# Mutating a minibinder against a DUF721 domain-containing protein

The target is a DUF721 domain-containing protein from an Ignavibacteriota bacterium.

Target sequence: MSKTARVARRNRPQSRPEPIGAALHDLARQLGITKKLSQYSVLASWDQIVGDRIAKVTQADRIENGILFVKTATAPWRTELTMRRLEIIDKINGAVGKKIVKDIRFR

Starting binder: MSKKEKDEKKADKIADLIEELMKKEGDEKAYKKIKKKLRKELKKVPGNDDVLAALIKALKKMIKKLAKKKDGKAYKRFAELVKALIS

The predicted pose of the binder on its target:
Amino acid sequence: MSKTARVARRNRPQSRPEPIGAALHDLARQLGITKKLSQYSVLASWDQIVGDRIAKVTQADRIENGILFVKTATAPWRTELTMRRLEIIDKINGAVGKKIVKDIRFR
Amino acid sequence: MSKKEKDEKKADKIADLIEELMKKEGDEKAYKKIKKKLRKELKKVPGNDDVLAALIKALKKMIKKLAKKKDGKAYKRFAELVKALIS
Repeated sequence: MSKTARVARRNRPQSRPEPIGAALHDLARQLGITKKLSQYSVLASWDQIVGDRIAKVTQADRIENGILFVKTATAPWRTELTMRRLEIIDKINGAVGKKIVKDIRFR
Repeated sequence: MSKKEKDEKKADKIADLIEELMKKEGDEKAYKKIKKKLRKELKKVPGNDDVLAALIKALKKMIKKLAKKKDGKAYKRFAELVKALIS
């Protein structure tokens, strides 16, 4: 007769949004703005994510098809940042909590 | 009022409504009223990249404001709401 409080307990993951959070997500989804909102969040967060040293010599430009385009001040910086591309992608997606950026093109 | 100022005002209002919604958690009547206002204001955002950009800026500004208040609960809760909104 143990009808399973066990199942109920497994259905309580800590990472689930609060009721307010779920309502906000649903609202953004219904209005079709989640993708652009996420993209602008990436662009606005670039300086903070990469730090002051890199921010001074770069400018995040736009995202197209999961590719983040970043202007660089010099060819040596472009080369160095391209070598660190995967690290930077992980930092960006971690900071925004969603896998938005698939690749970065430094120009 | 310039277009930029109008966009920022819309964005600020949305950020304020999200903070208010957070503060009224547990008050179902107030929550429903604020949610309805928020839906109305968010309907102004689709197709308007300038308002979208202003909204992100306003949300980051609100996070900084709440972080200064020494109330770690408000700061963390608002940040979670922003993550939910953009996920």

All structures and binding outcomes here are computed predictions, not laboratory measurements.

## p.Ile56Met + p.Lys60Arg + p.Ser87Ala

Problem: In binder helix 3, Ile56 rests against target Leu37, Tyr40 and Ser41, while Lys60 contacts target Ala44 and hydrogen-bonds to its backbone. The binder's terminal Ser87 hydrogen-bonds to target His25 and Lys98. True or false: these mutations strengthen predicted binding.

Solution: True; predicted binding improves greatly, and this mutant becomes the parent sequence, which stays until bettered. Met56 keeps the same partners, the bonds to Ala44 and His25 disappear, and binder Leu52 replaces Val45 against target Ile33. Flexible methionine may fit better, but the contacts do not explain the gain.

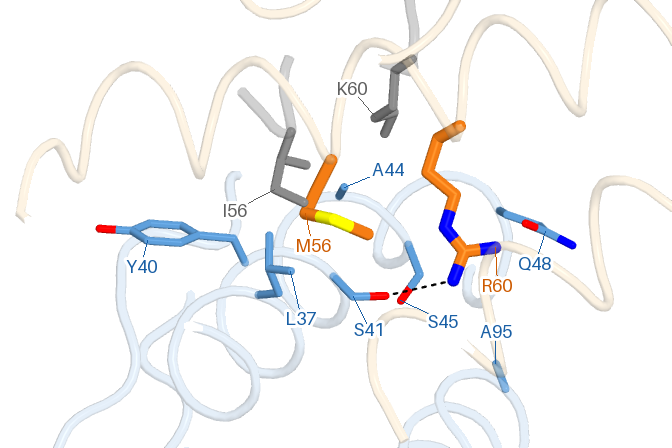
Mutations p.Ile56Met + p.Lys60Arg near target Leu37, Tyr40 and Ala44, with old side chains gray, new ones orange and target residues blue. The close-ups each come from a single predicted structure, whose polar contacts are dashed; the discussion ignores those that don't recur across predictions.

## p.Lys23Val + p.Lys83Gln + p.Ala84Ser

Problem: Binder Lys23 has no lasting contact, Lys83 grazes target Gly94 and Ala95, and Ala84 meets target Gly21 and His25. Does this mutant hold on more tightly?

Solution: Seemingly not; its modelled grip loosens sharply, leaving no reliable binding position. Polar serine may suit the close approach to Gly21 poorly.

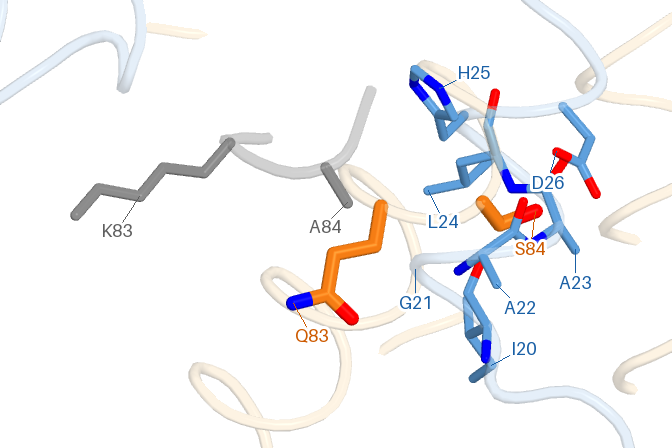
Mutations p.Lys83Gln + p.Ala84Ser, overlaid on the parent's pose, near target Gly21 and His25.

## p.Ile18Val + p.Arg60Gln + p.Leu85Ile

Problem: Binder Ile18 and Leu85 share target Leu24, Leu85 also reaches target Leu37, and Arg60 touches target Ala44. Are these mutations harmful or helpful?

Solution: Very harmful in prediction, with no dependable complex. Valine and isoleucine, branched near the backbone, may cover Leu24 less well.

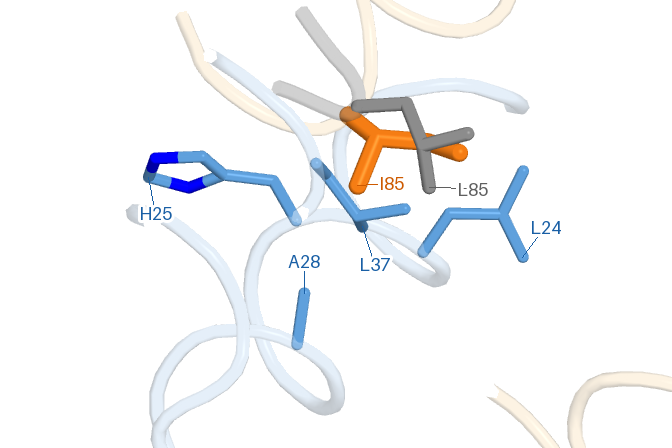
Mutation p.Leu85Ile beside target Leu24 and Leu37.

## p.Lys35Tyr + p.Leu42Phe + p.Met56Phe

Problem: Binder Lys35 forms a salt bridge with target Glu18, Leu42 contacts target Leu27, and Met56 meets target Leu37, Tyr40 and Ser41. Categorise the mutant: affinity-enhancing, affinity-reducing or affinity-neutral.

Solution: Predicted to be strongly affinity-reducing, with placement uncertain. Tyrosine cannot keep the salt bridge, and rigid rings may crowd the interface.

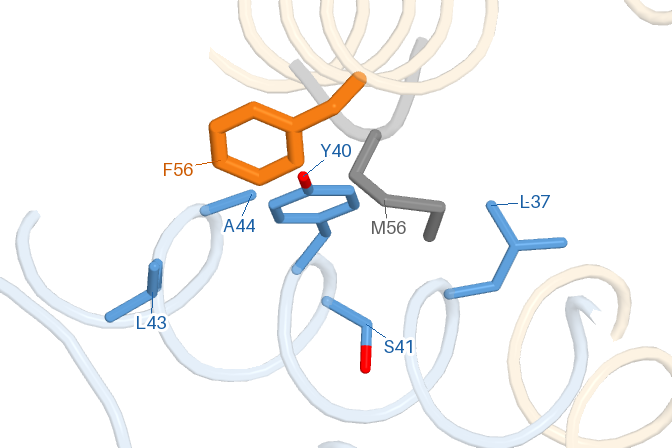
Mutation p.Met56Phe beside target Leu37, Tyr40 and Ser41.

## p.Glu20Asp + p.Lys23Val + p.Arg60Gln

Problem: Glu20 and Lys23, in binder helix 1, lack lasting contacts, while Arg60 touches target Ala44. True or false: these mutations strengthen predicted binding.

Solution: True; predicted binding improves, giving a new parent sequence. Asp20 and Val23 stay off the interface, while Gln60 keeps Ala44 and hydrogen-bonds to target Ser45, plausibly explaining the gain. Val23 and Gln60 each appear in an earlier weakened mutant, so their companions there are the likelier culprits.

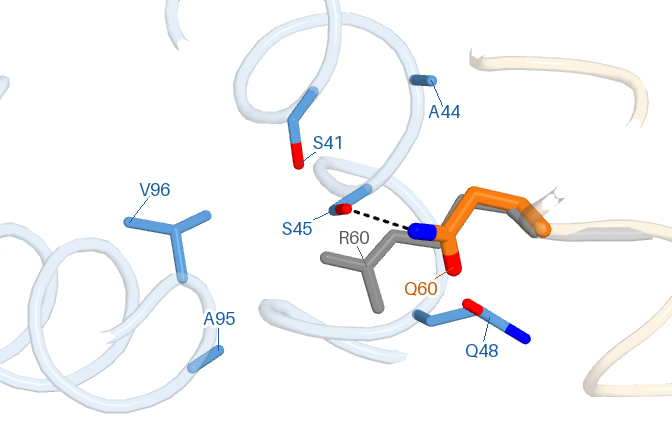
Mutation p.Arg60Gln beside target Ala44 and Ser45.

## p.Lys43Glu + p.Gln60Lys + p.Leu85Met

Problem: Binder Lys43 brushes target Leu31, Gln60 engages target Ala44 and Ser45, and Leu85 spans target Leu24 and Leu37. Does this mutant hold on more tightly?

Solution: Seemingly not; its predicted grip loosens. Glu43 settles against Leu31 and binder Asp49 hydrogen-bonds to target Tyr40, but Lys60 loses the Ser45 bond and Met85 loses Leu37. The losses probably outweigh the gains.

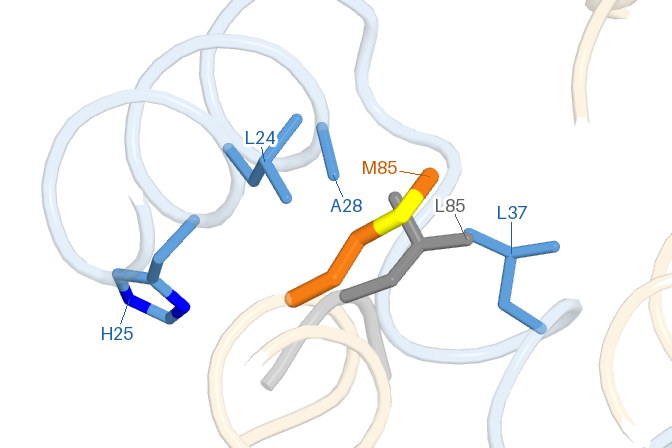
Mutation p.Leu85Met near target Leu24 and Leu37.

## p.Asp49Ala + p.Ala87Leu

Problem: Binder Asp49 touches target Tyr40 and pairs with the charge of target Lys36. Binder Ala87 bonds through its backbone to target Lys98. Are these mutations harmful or helpful?

Solution: Predicted to be very harmful, with no settled arrangement. Removing the salt bridge is a likely cause, although leucine may contribute.

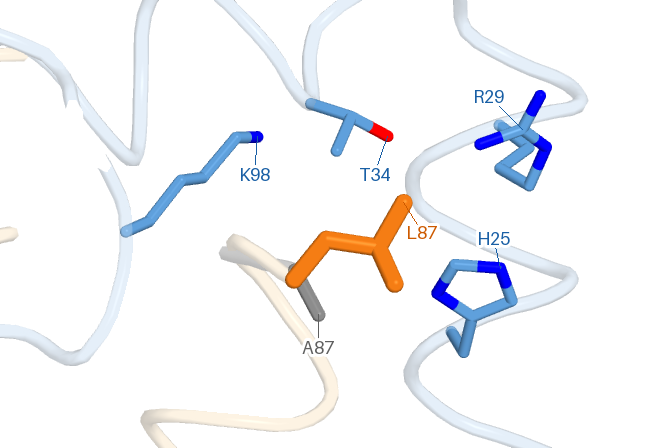
Mutation p.Ala87Leu near target His25 and Lys98.

## p.Ala84Pro + p.Ala87Ser

Problem: Ala84, in binder helix 4, lies against target Gly21, and Ala87 bonds to target Lys98. Is this mutant affinity-enhancing, affinity-reducing or affinity-neutral?

Solution: Strongly affinity-reducing in prediction, without a trustworthy complex. Proline lacks a backbone hydrogen-bond donor and probably distorts the helix.

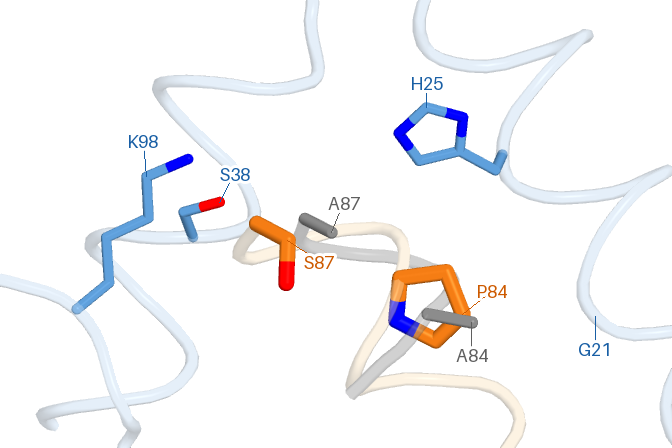
Mutations p.Ala84Pro + p.Ala87Ser near target Gly21, His25 and Lys98.

## p.Leu42Met + p.Lys57Thr + p.Lys64Leu

Problem: Binder Leu42 contacts target Leu27, while Lys57 and Lys64 skim target Ala44 and Gln48, respectively. True or false: these mutations strengthen predicted binding.

Solution: False; predicted binding is essentially unchanged, so the parent sequence stays. Binder Met42 and Pro46 gain target Leu31, and Leu64 rests on Gln48. Binder Gln60 loses its bond to target Ser45, perhaps cancelling these gains.

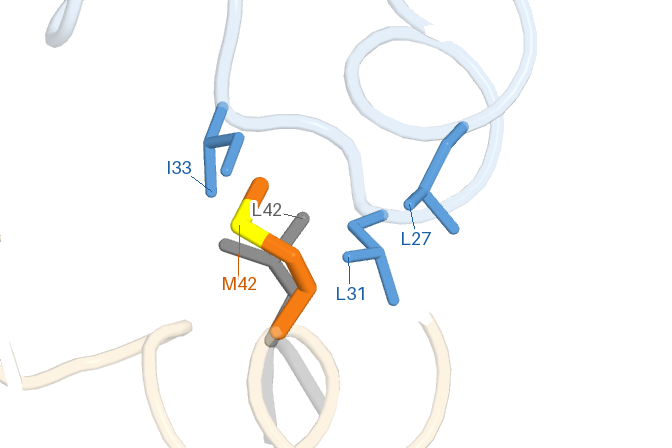
Mutation p.Leu42Met beside target Leu27 and Leu31.

## p.Arg39Met + p.Leu85Val + p.Ala87Tyr

Problem: Binder Arg39 contacts target Leu27 and hydrogen-bonds to target Gln30. Binder Leu85 spans target Leu24 and Leu37, and Ala87 bonds to target Lys98. Does this mutant hold on more tightly?

Solution: Seemingly not; its computed grip is far looser and its position unresolved. Methionine cannot replace arginine's hydrogen bond, and valine may be too short to span both leucines.

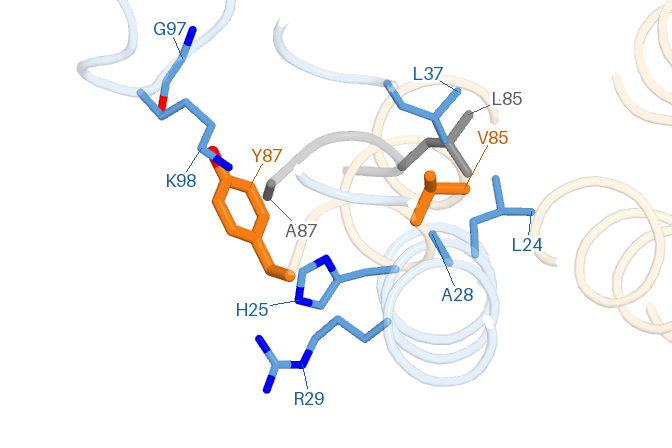
Mutations p.Leu85Val + p.Ala87Tyr, overlaid on the parent's pose, near target Leu24, Leu37 and Lys98.

## p.Ala30Lys + p.Lys35Gly + p.Lys43Glu

Problem: In binder helix 2, Ala30 has no lasting contact, while Lys35 and Lys43 graze target Ala23 and Leu31, respectively. Are these mutations harmful or helpful?

Solution: Very harmful to predicted binding, with no convincing placement. Such light contacts do not explain the loss; glycine may destabilise the helix.

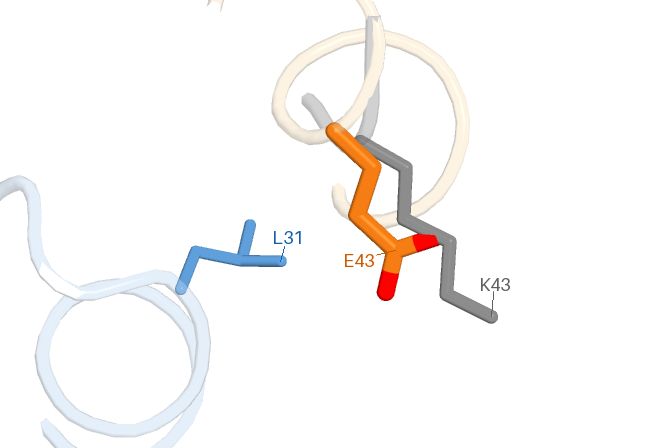
Mutation p.Lys43Glu, overlaid on the parent's pose, near target Leu31.

## p.Arg39Val + p.Leu52Trp

Problem: Binder Arg39 engages target Leu27 and Gln30, while Leu52 nestles among target Ile33, Lys36, Leu37 and Tyr40. Categorise the effect on affinity: enhancing, reducing or neutral.

Solution: Predicted affinity is greatly reduced. Val39 loses the Gln30 bond and Trp52 loses Lys36. Binder Ile18, Leu21 and Pro46 also release target Leu24, Ile20 and Ile33, respectively, suggesting that bulky tryptophan wedges the surfaces apart.

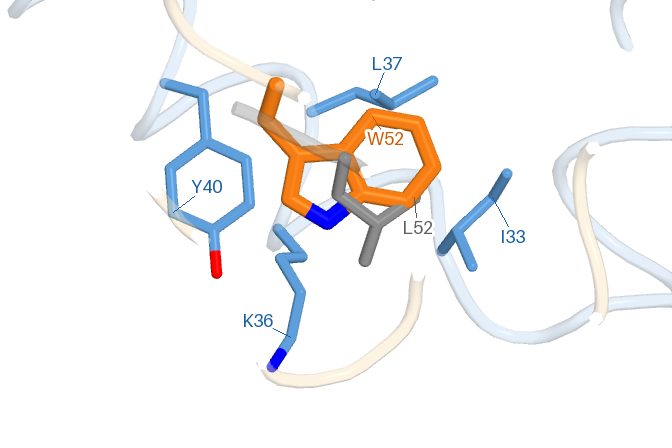
Mutation p.Leu52Trp among target Ile33, Lys36, Leu37 and Tyr40.

## p.Leu52Phe + p.Arg77Val + p.Ile86Ala

Problem: Binder Leu52 occupies that same site, Arg77 brushes target Ile20, and Ile86 contacts target Leu37, Ser38, Val96 and Lys98. True or false: these mutations strengthen predicted binding.

Solution: False; predicted binding is much weaker, and no clear complex emerges. Phenylalanine may overfill its site while alanine leaves a gap.

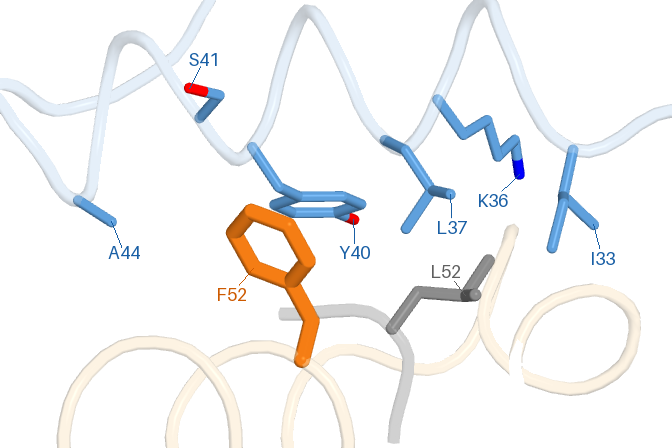
Mutation p.Leu52Phe, overlaid on the parent's pose, near target Ile33, Leu37 and Tyr40.

## p.Lys35Arg + p.Leu42Asp + p.Leu81Met

Problem: Binder Lys35 skims target Ala23, Leu42 meets target Leu27, and Leu81 covers target Ile20 and Leu24. Does this mutant hold on more tightly?

Solution: Seemingly not; its predicted grip weakens drastically, leaving its position uncertain. Placing charged aspartate against hydrophobic Leu27 is probably costly.

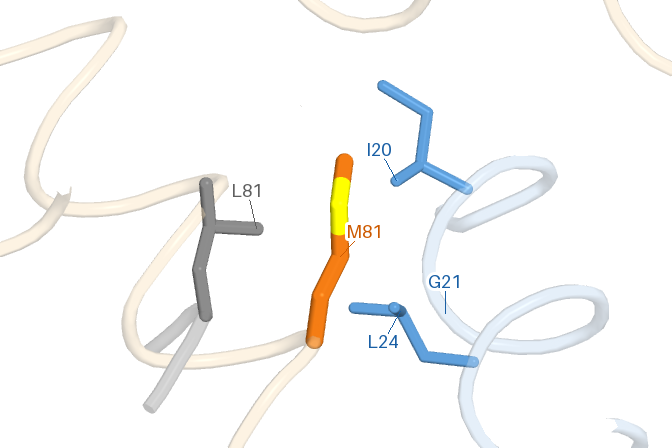
Mutation p.Leu81Met beside target Ile20 and Leu24.

## p.Leu21Tyr + p.Leu55Phe + p.Met56Trp

Problem: Binder Leu21 contacts target Ile20, Leu55 grazes target Leu37, and Met56 meets target Leu37, Tyr40 and Ser41. Are these mutations harmful or helpful?

Solution: Very harmful as modelled, with no reliable fit. Three larger aromatic side chains may crowd the interface or the binder's own core.

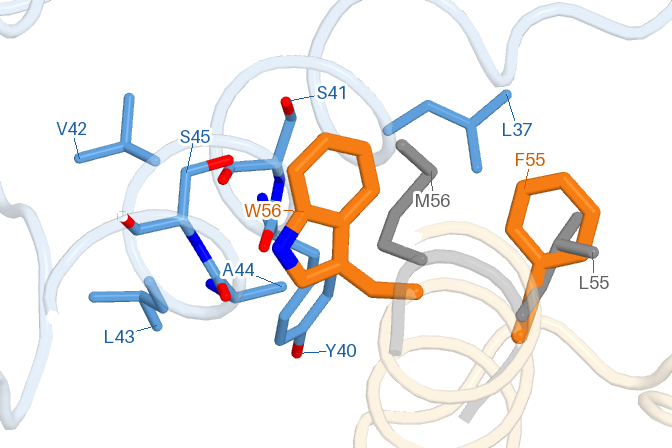
Mutations p.Leu55Phe + p.Met56Trp, overlaid on the parent's pose, near target Leu37, Tyr40 and Ser41.

## p.Glu25Asp + p.Leu55Asn + p.Lys83Tyr

Problem: Glu25, in a binder loop, touches target Ile20. Binder Leu55 brushes target Leu37, and Lys83 skims target Gly94 and Ala95. Is this mutant affinity-enhancing, affinity-reducing or affinity-neutral?

Solution: Expected to be strongly affinity-reducing, with the complex poorly defined. The contacts explain little, but polar asparagine may disrupt packing within the binder.

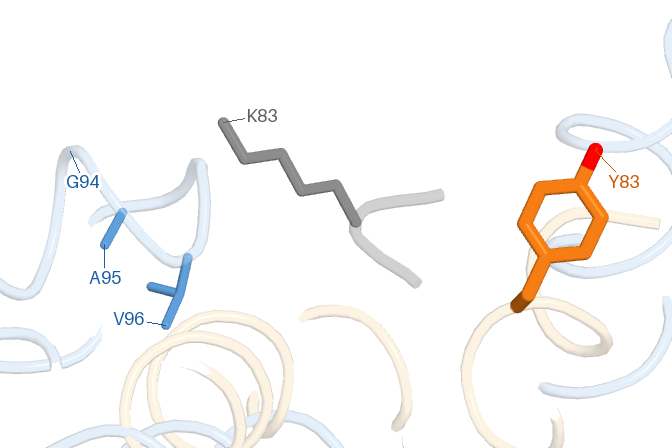
Mutation p.Lys83Tyr, overlaid on the parent's pose, near target Gly94, Ala95 and Val96.

## p.Leu42Met + p.Ala87Ser

Problem: Binder Leu42 contacts target Leu27, and Ala87 bonds through its backbone to target Lys98. True or false: these mutations strengthen predicted binding.

Solution: True; predicted binding improves, and this becomes the parent sequence. Both contacts persist, binder Met42 and Pro46 gain target Leu31, and Ser87 restores the hydrogen bond to target His25. Wider hydrophobic coverage and the hydroxyl may both help, though neither mutation is tested alone.

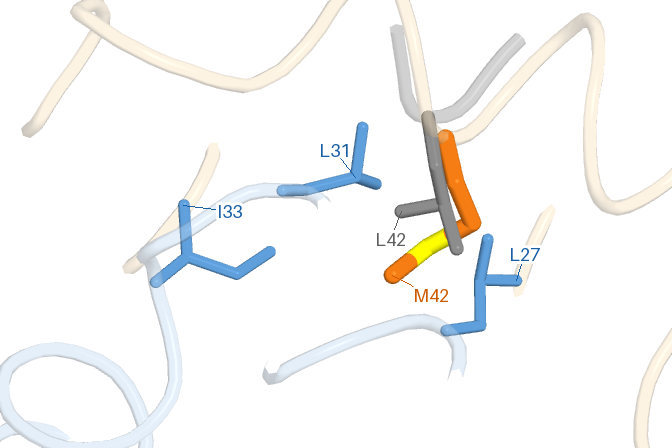
Mutation p.Leu42Met near target Leu27, Leu31 and Ile33.

## p.Arg39Lys + p.Lys83Ala + p.Ala84Tyr

Problem: Binder Arg39 engages target Leu27 and Gln30, Lys83 grazes target Gly94 through Val96, and Ala84 lies against target Gly21. Does this mutant hold on more tightly?

Solution: Seemingly not; its predicted grip is far weaker, with no dependable placement. Tyrosine probably lacks room against Gly21, and lysine may reach Gln30 less well.

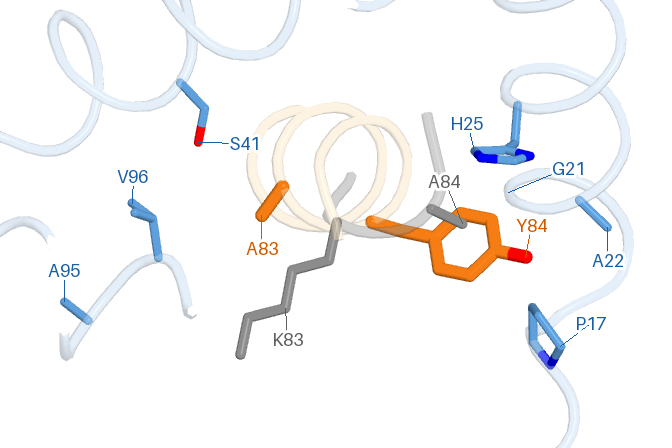
Mutations p.Lys83Ala + p.Ala84Tyr near target Gly21, His25 and Ala95.

## The resulting design

The best design has far stronger predicted binding than the start. It carries p.Glu20Asp + p.Lys23Val + p.Leu42Met + p.Ile56Met + p.Lys60Gln, with Ser87 restored.

Final binder: MSKKEKDEKKADKIADLIEDLMVKEGDEKAYKKIKKKLRKEMKKVPGNDDVLAALMKALQKMIKKLAKKKDGKAYKRFAELVKALIS

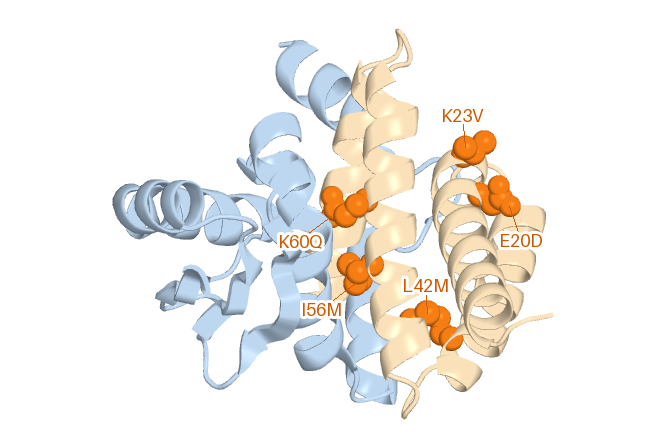
The whole final complex, with the target pale blue, the binder pale orange and side chains that differ from the start as orange spheres.

## What this target wants

The predictions favor mostly non-aromatic hydrophobic side chains against the target's helices. Binder Ile18, Leu21, Leu81 and Leu85 cover the patch at target Ile20 and Leu24, and binder Met42 spans target Leu27 and Leu31. Binder Leu52, Met56, Leu85 and Ile86 surround target Leu37, with the first two also meeting target Tyr40. The binder's small Ala84 suits target Gly21.

Around this core, they favor polar partners: binder Lys35 for target Glu18, Arg39 for target Gln30, Asp49 for target Lys36, Gln60 for target Ser45, and Ser87 for target His25.

They disfavor mutants with aromatics at binder positions 42, 52, 56 or 84, a charge at 42, replacements for Leu85, or glycine or proline introduced into helices. Because every mutation comes with others, each of these preferences remains an inference.